# A nanobody against Caligus dynein light chain roadblock-type 2

This site asks a binder to cover greasy side chains while satisfying the polar groups scattered among them. On the target, dynein light chain roadblock-type 2 from Caligus, the surface combines nonpolar patches on helices and strands with exposed loop backbone and charges of both signs. Burying a polar group without a partner can cost what the nonpolar packing earns.

Target sequence: MMLVEEMEEKFNRIVSHTRNEDVLGGLIIDEEGSVIKSSLDNKLTETYADFLAELVGSARKLFKNIEDDVTFLRYSTKKFNVMIALDKNFLFIVLTSSYIVASN

Starting nanobody (VHH): EVQLVESGGGLVQPGGSLRLSCAASGFDFDFYHMSWVRQAPGKGLEWVSYINAFTGTTNYADSVKGRFTISRDNSKNTLYLQMNSLRAEDTASYYCARIEVFSGGPDVWGQGTLVTVSS

Structure prediction before any mutation:
């Protein structure tokens, strides 16, 4: 099992690739949804960990039968961007702000 | 279980310096943005400074720019506020605050540490 300090270093490298985006927080979980580290309160952490582990698991199924795997997932909402980097059995999740310029 | 404990306050003369510390426990400190907030006697809360947990970006209230420096040591789960060139109007209780991701505002804060700037 990877040490927490090693996980922190990998998380920070992923953050460095989000230049020009406002980083709001993050989550480190294993592929089963077990929480390693979180920027969210305990209730939200459990919910997000479960859903994101399931989401990633579903995405990985699409490529398993061609001996390929998902390495990165990104999706956006009106308020947030979610970036998920996969490294072996861990998910490194970075939340950034979706800044919407109002046209008023 | 989640706790923030401020320390380092005291009596100091105008022009002096103090360093405040905030010891964090019960949560993943290095994953949380942090702020300092102060309350002068008989006044409301005033935001002082902010530090982003991931980018290291800092911001300061105009009243303290150039005099105060926020920093953190994630290996010690500790937030700092270096206060230089202190003035009488800096007299306040200083609180460190944990910033909630979605609201962008404080969700946990400590008991505060009193700073008195007096001749």
């Amino acid at each position: 099992m990877m040490l927490v300090e090693e996980m922190e270093e990998k998380f920070n490298r992923i953050v460095s690739h989000t230049r020009n985006e406002d980083v709001l927080g993050g989550l480190i979980i294993d592929e089963e949804g077990s929480v390693i580290k979180s920027s969210l309160d305990n209730k939200l952490t459990e919910t997000y960990a479960d859903f994101l582990a399931e989401l990633v698991g579903s995405a990985r199924k699409l490529f398993k039968n061609i001996e390929d795997d998902v390495t990165f997932l990104r999706y956006s909402t009106k308020k947030f961007n979610v970036m998920i980097a996969l490294d072996k059995n861990f998910l490194f999740i970075v939340l950034t702000s979706s800044y919407i310029v109002a046209s008023n | 279980e989640v706790q923030l404990v401020e320390s380092g306050g005291g009596l100091v003369q105008p022009g002096g310096s103090l360093r405040l510390s905030c010891a964090a426990s019960g949560f993943d400190f290095d994953f949380y943005h942090m702020s300092w907030v102060r309350q002068a006697p008989g006044k409301g809360l005033e935001w002082v400074s902010y530090i982003n947990a991931f980018t290291g970006t800092t911001n300061y209230a105009d009243s303290v720019k150039g005099r105060f420096t926020i920093s953190r040591d994630n290996s010690k789960n500790t937030l700092y506020l270096q206060m230089n060139s202190l003035r009488a109007e800096d007299t306040a209780s200083y609180y460190c605050a944990r910033i909630e991701v979605f609201s962008g505002g404080p969700d946990v804060w400590g008991q505060g540490t009193l700073v008195t700037v007096s001749s």

Every structure and every change in binding described here is computed, not measured. Residues are numbered sequentially along each chain, without an antibody numbering scheme. Each mutant is built on the current lead, the best design up to that point, and compared with it.

## CDR1 along the target's strands and loop

With D30->E, predicted binding deteriorates relative to the starting design. The binder's D30 forms a salt bridge with target K37 while lying near the like charge of target E8. Glutamate keeps the charge and extends its reach, which may upset that balance, but the mutant has no reliable modelled pose in which to check. D30 stays.

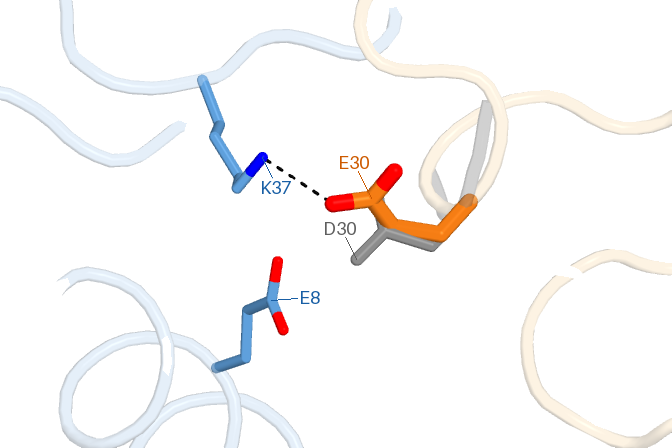
D30->E beside target E8 and K37, with the old side chain gray, the new one orange and target residues blue. Throughout, dashed lines are the polar contacts of just the one model drawn; the text goes by what most predictions agree on, which may be fewer bonds.

Carrying D28->T, the modelled complex appears far less stable than the current lead. The binder's D28 rests against target K37 and hydrogen bonds to the backbone of S38. Threonine removes a negative charge beside a lysine, a possible cost in this background, though the mutant's placement is too uncertain to tell. It is not adopted.

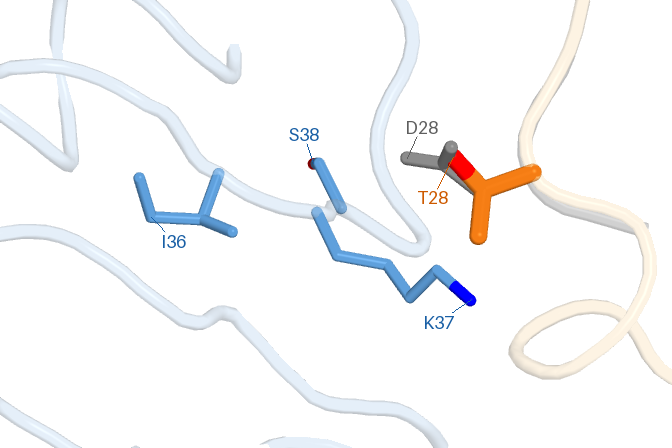
D28->T laid onto the earlier design's pose, with target I36, K37 and S38.

For Y32->N, the predicted effect on binding is favorable, and this mutant becomes the current lead. The tyrosine lies against target S39 and hydrogen bonds to the backbone of S39 and L40, whereas asparagine only grazes S38 and S39. The contacts do not explain the gain, although a small polar residue may be easier to accommodate beside this loop.

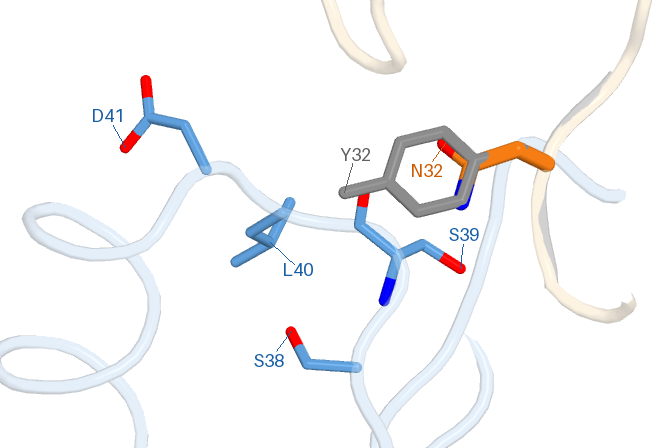
Y32->N beside target S38, S39, L40 and D41.

F31->A places the mutant far below the current lead in predicted binding. The binder's F31 sits among target F11, G26, L27, I28, K37, S38 and S39, and its backbone hydrogen bonds to S39. The alanine mutant cannot be placed with confidence. A methyl group presumably leaves most of this pocket empty, and the ring is retained.

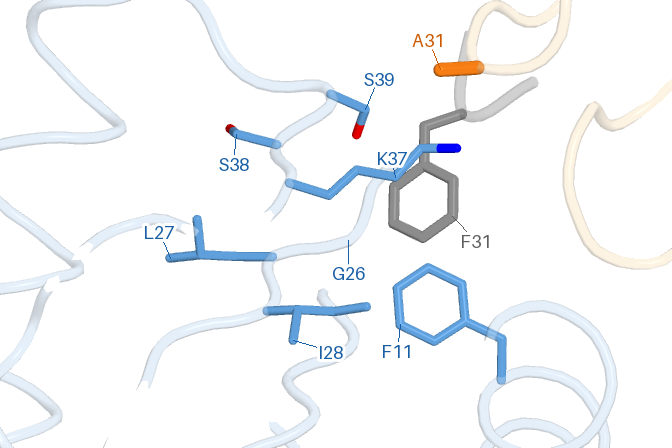
F31->A among target F11, G26, L27, I28, K37, S38 and S39.

## CDR3 and the nonpolar patch around target L40

The models suggest that F102->I leaves affinity lower. The binder's F102 spans target L40, L44, Y48 and F80, while isoleucine reaches only F80. Elsewhere, binder F31 loses contact with target L27, and binder E100 comes near the like charge of target D41. A shorter, branched side chain seems unable to cover this broad patch, so F102 stays.

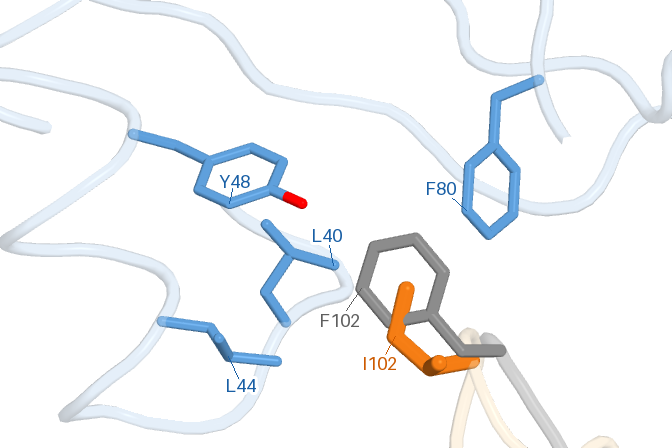
F102->I with target L40, L44, Y48 and F80.

With D30->E and F102->W together, predicted engagement of the target wanes sharply. No dependable pose shows what becomes of the salt bridge to target K37 or the packing around target L40. The larger indole may crowd the patch, but D30->E is already unfavorable alone, so tryptophan's share is uncertain. Neither substitution is kept.

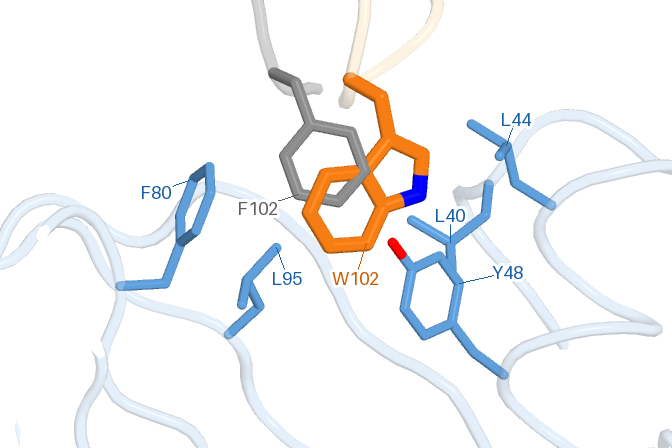
F102->W with target L40, L44, Y48, F80 and L95.

With V101->N, predicted binding deteriorates greatly. The binder's V101 nestles against target L24, S39 and L40. Asparagine is similar in size but would put a polar amide between leucines, where shedding water probably earns little in return. That remains an inference, since the mutant has no well-defined pose.

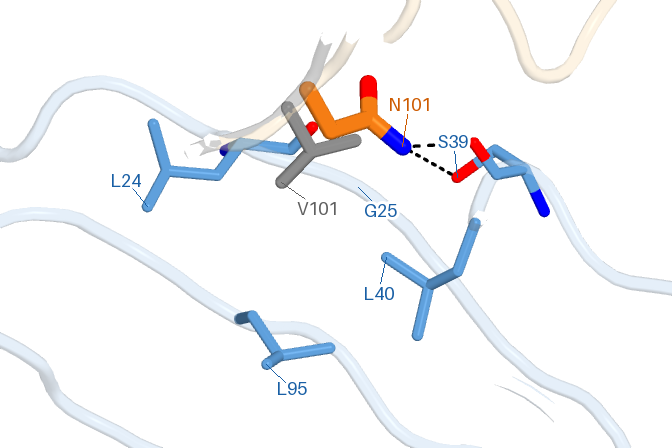
V101->N with target L24, G25, S39, L40 and L95.

Carrying V101->Y, the modelled complex appears much less stable than the current lead. Again no trustworthy pose emerges, this time with a bulky ring in valine's place against target L24 and L40. Together, the two mutants suggest a space that suits a side chain both compact and nonpolar. Valine is retained.

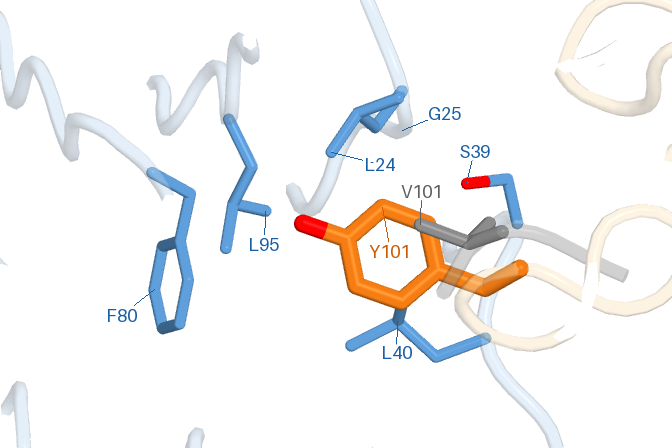
V101->Y with target L24, G25, S39, L40, F80 and L95.

## CDR1 at the target's F11 pocket and neighboring backbone

For D28->T combined with F31->W, the computed call on binding is favorable, and both substitutions enter the current lead. Binder T28 preserves aspartate's contact with target K37 and its hydrogen bond to the S38 backbone. Binder W31 touches the same residues as phenylalanine and keeps the backbone bond to target S39. In CDR3, R98 gains a salt bridge with target D41, and F102 reaches target L95.

The indole may fill the pocket more completely. Because D28->T alone fares so poorly in the starting design, tryptophan is the likelier source of the gain, but this pair does not separate the two.

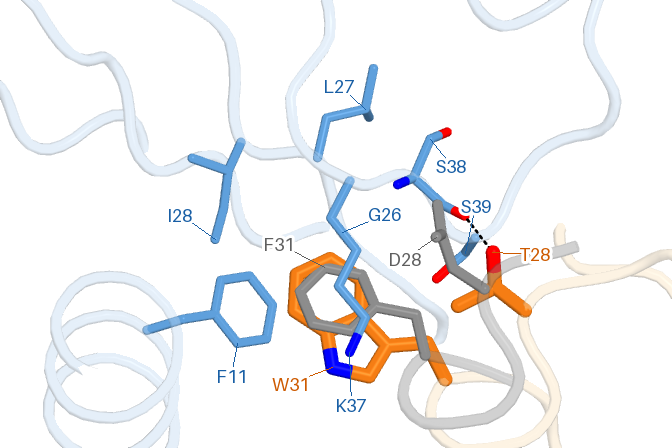
F31->W and D28->T with target F11, G26, L27, I28, K37, S38 and S39.

D30->N with W31->R ranks far below the current lead in predicted binding and yields no credible pose. Asparagine gives up the charge that pairs with target K37, while arginine brings a positive charge to a largely nonpolar pocket bordered by that same lysine. Either could be costly, and both are dropped.

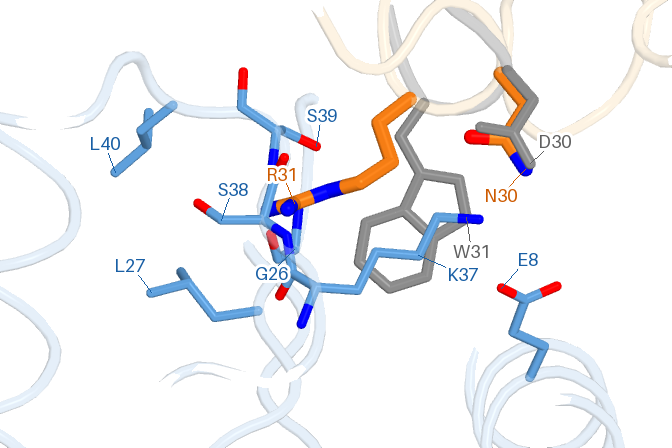
W31->R and D30->N laid onto the earlier design's pose, with target E8, G26, L27, K37, S38, S39 and L40.

It would seem that H33->N leaves predicted affinity higher, and the mutant becomes the current lead. Asparagine makes the same hydrogen bond to the backbone of target V23 as histidine does. Binder N52 also regains a bond to that backbone, one it has in the starting design. The smaller amide may let both residues approach the loop together.

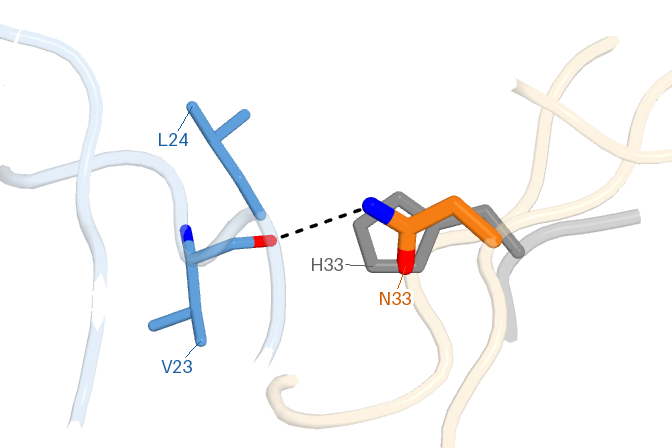
H33->N beside target V23 and L24.

With W31->Y, modelled engagement of the target wanes steeply. Tyrosine keeps target F11, K37 and S39 but loses G26, L27, I28 and S38. Binder T28 and N32 also lose their hydrogen bonds to the backbone of target S38 and S39, respectively, though binder F54 picks up target G26. The phenol appears to seat less fully than the indole, perhaps because its hydroxyl suits the pocket poorly. W31 stays.

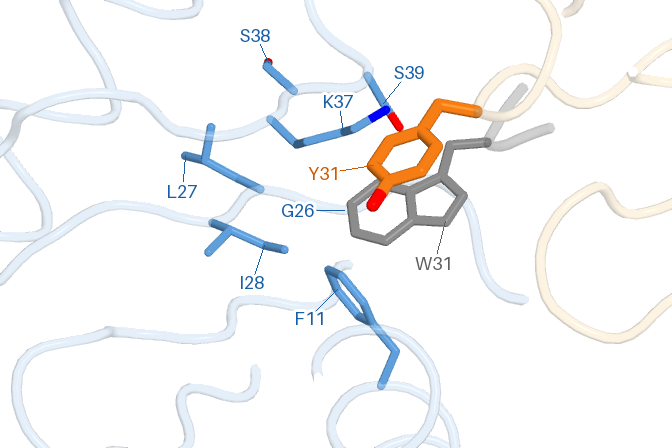
W31->Y among target F11, G26, L27, I28, K37, S38 and S39.

With W31->I, predicted binding deteriorates severely. The pose shifts, and isoleucine touches only target K37, S38 and S39, giving up F11 and the strand residues G26, L27 and I28. The backbone of target S38 and S39 loses its hydrogen bonds with binder positions 28, 31 and 32. Nonpolar character alone is evidently not enough, and the substitution is set aside.

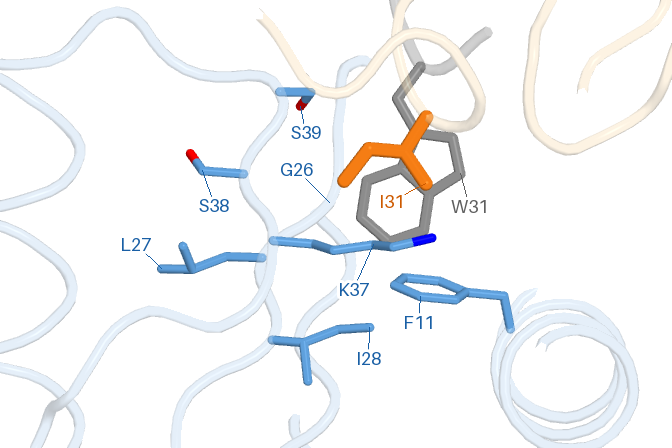
W31->I among target F11, G26, L27, I28, K37, S38 and S39.

Carrying W31->F, the modelled complex appears far less stable than the current lead. Phenylalanine keeps most of tryptophan's contacts, but target L27 drops out, as does the bond from binder N32 to the target S39 backbone. The changes look modest for so large a loss. This reversion does isolate position 31, however, and supports keeping the larger ring in this background.

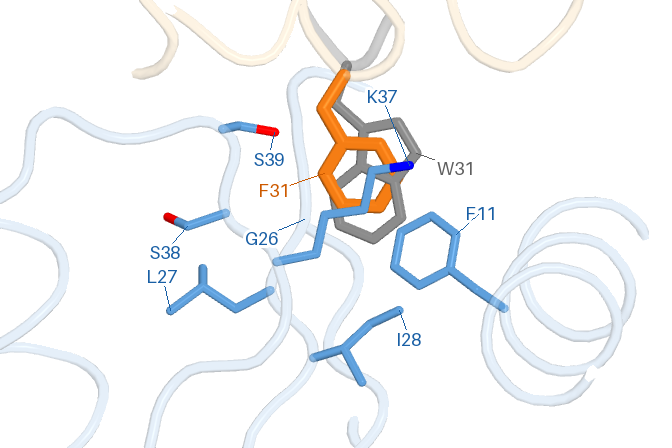
W31->F among target F11, G26, L27, I28, K37, S38 and S39.

For D30->E combined with N33->G, the predicted effect on binding is strongly unfavorable. Binder E30 retains the salt bridge to target K37 and lies against that lysine, but G33 loses the hydrogen bond to the target V23 backbone and makes no stable contact. Binder D107 also approaches the like charge of target D41. Glycine may loosen CDR1, though glutamate could share the blame. Neither is carried forward.

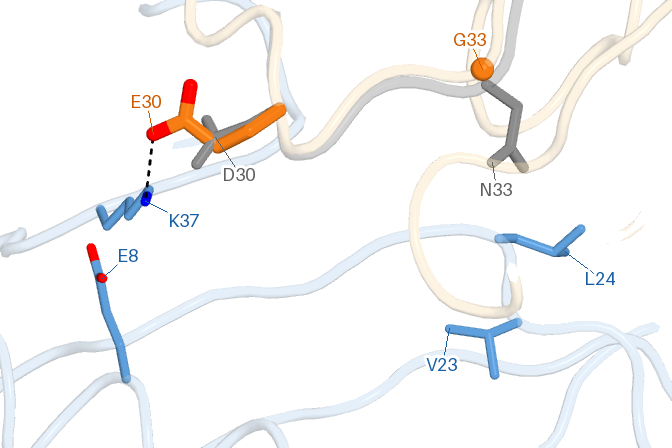
D30->E and N33->G with target E8, V23, L24 and K37.

## The rim of the interface

Y50->M with E100->I falls far below the current lead in predicted binding. Binder Y50, in CDR2, only brushes target D22, and methionine makes no lasting contact. In CDR3, I100 reaches target L40 where glutamate has no steady partner, and binder V101 gains target L95. However, binder R98 loses its salt bridge with target D41, and W31 loses its packing against target S39. The added nonpolar contact apparently fails to compensate, and the pair is dropped without either substitution being singled out.

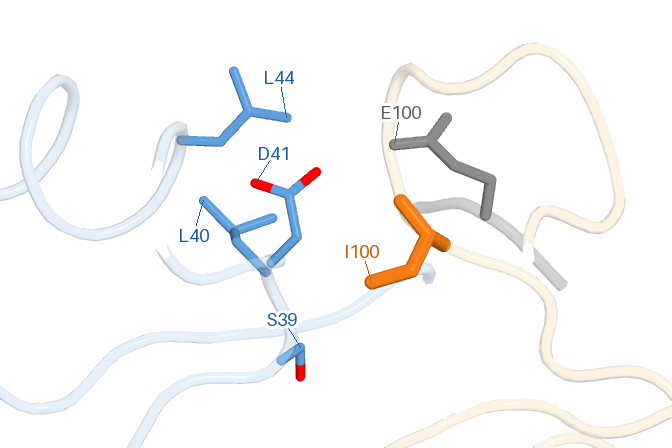
E100->I with target S39, L40, D41 and L44.

The models suggest that T28->N leaves affinity about where it is. Like threonine, asparagine rests on target K37 and hydrogen bonds to the S38 backbone, although binder W31 no longer packs against target S39. Either small polar side chain seems adequate here, and the current lead keeps T28.

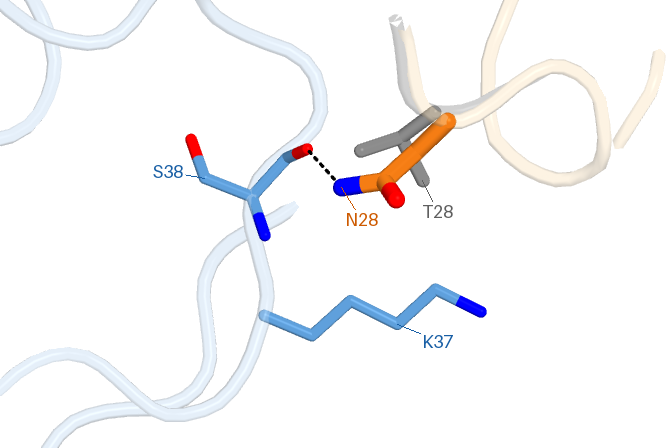
T28->N beside target K37 and S38.

With N52->F, predicted engagement of the target wanes. The binder's N52 hydrogen bonds to target D22 and the backbone of V23. Phenylalanine instead leans on D22 and the target's own V101, while binder F54 gains target V15. A ring cannot replace the amide's hydrogen bonds, which this acidic loop seems to favor over extra packing. N52 stays.

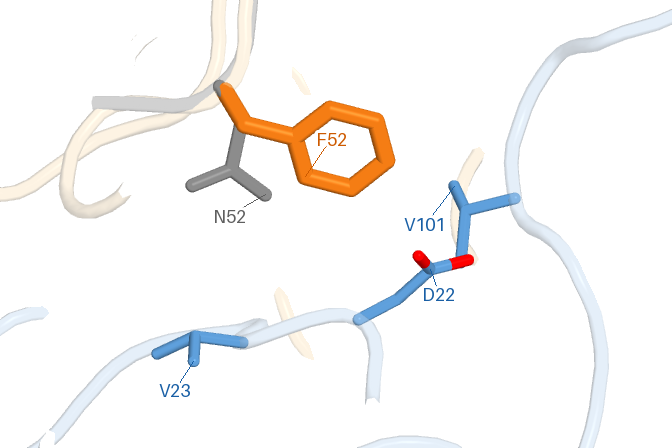
N52->F with target D22, V23 and V101.

With E100->R, predicted binding deteriorates greatly, and the substitution is not kept. Neither side chain holds a steady contact with the target, so direct contacts do not explain the result. Binder W31 loses its packing on target S39, and N32 loses its bond to that residue's backbone. Reversing the charge may disturb how the binder's loops sit together.

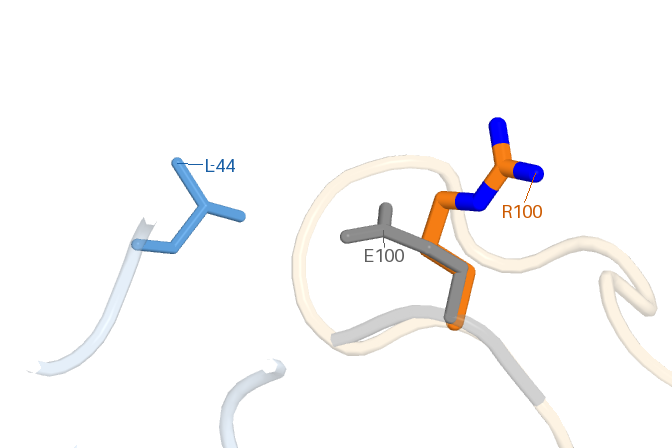
E100->R near target L44.

## What the predictions favor at this site

The best design overall carries D28->T, F31->W, Y32->N and H33->N, all in CDR1. It is predicted to bind far better than the starting nanobody, with a confidently modelled interface.

Final nanobody: EVQLVESGGGLVQPGGSLRLSCAASGFTFDWNNMSWVRQAPGKGLEWVSYINAFTGTTNYADSVKGRFTISRDNSKNTLYLQMNSLRAEDTASYYCARIEVFSGGPDVWGQGTLVTVSS

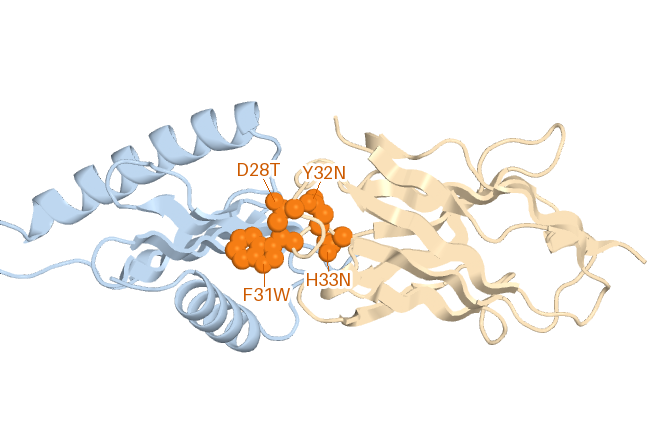
The whole final complex, with the target pale blue, the binder pale orange and side chains that differ from the start as orange spheres.

The predictions favor a large aromatic side chain at binder position 31, with tryptophan best among those tried in the pocket formed by target F11, G26 to I28 and K37 to S39. In CDR3, they favor a compact valine at 101 against target L24 and L40, and phenylalanine at 102 across target L40, Y48, F80 and L95. Binder F54 adds packing on target F11, V23 and G25, and T55 on V23, though neither is varied here.

Around this core, the models prefer small polar residues facing the target's backbone: threonine or asparagine at 28 for S38, asparagine at 32 for S39, and asparagines at 33 and 52 for V23. Binder D30 and R98 supply salt bridges to target K37 and D41.

The predictions argue against shrinking position 31, making 101 polar or bulky, shortening 102, lengthening D30, or trading the amide at 52 for a ring. They also counsel caution with binder E100, since both mutants that replace it fare much worse even though it has no steady contact with the target.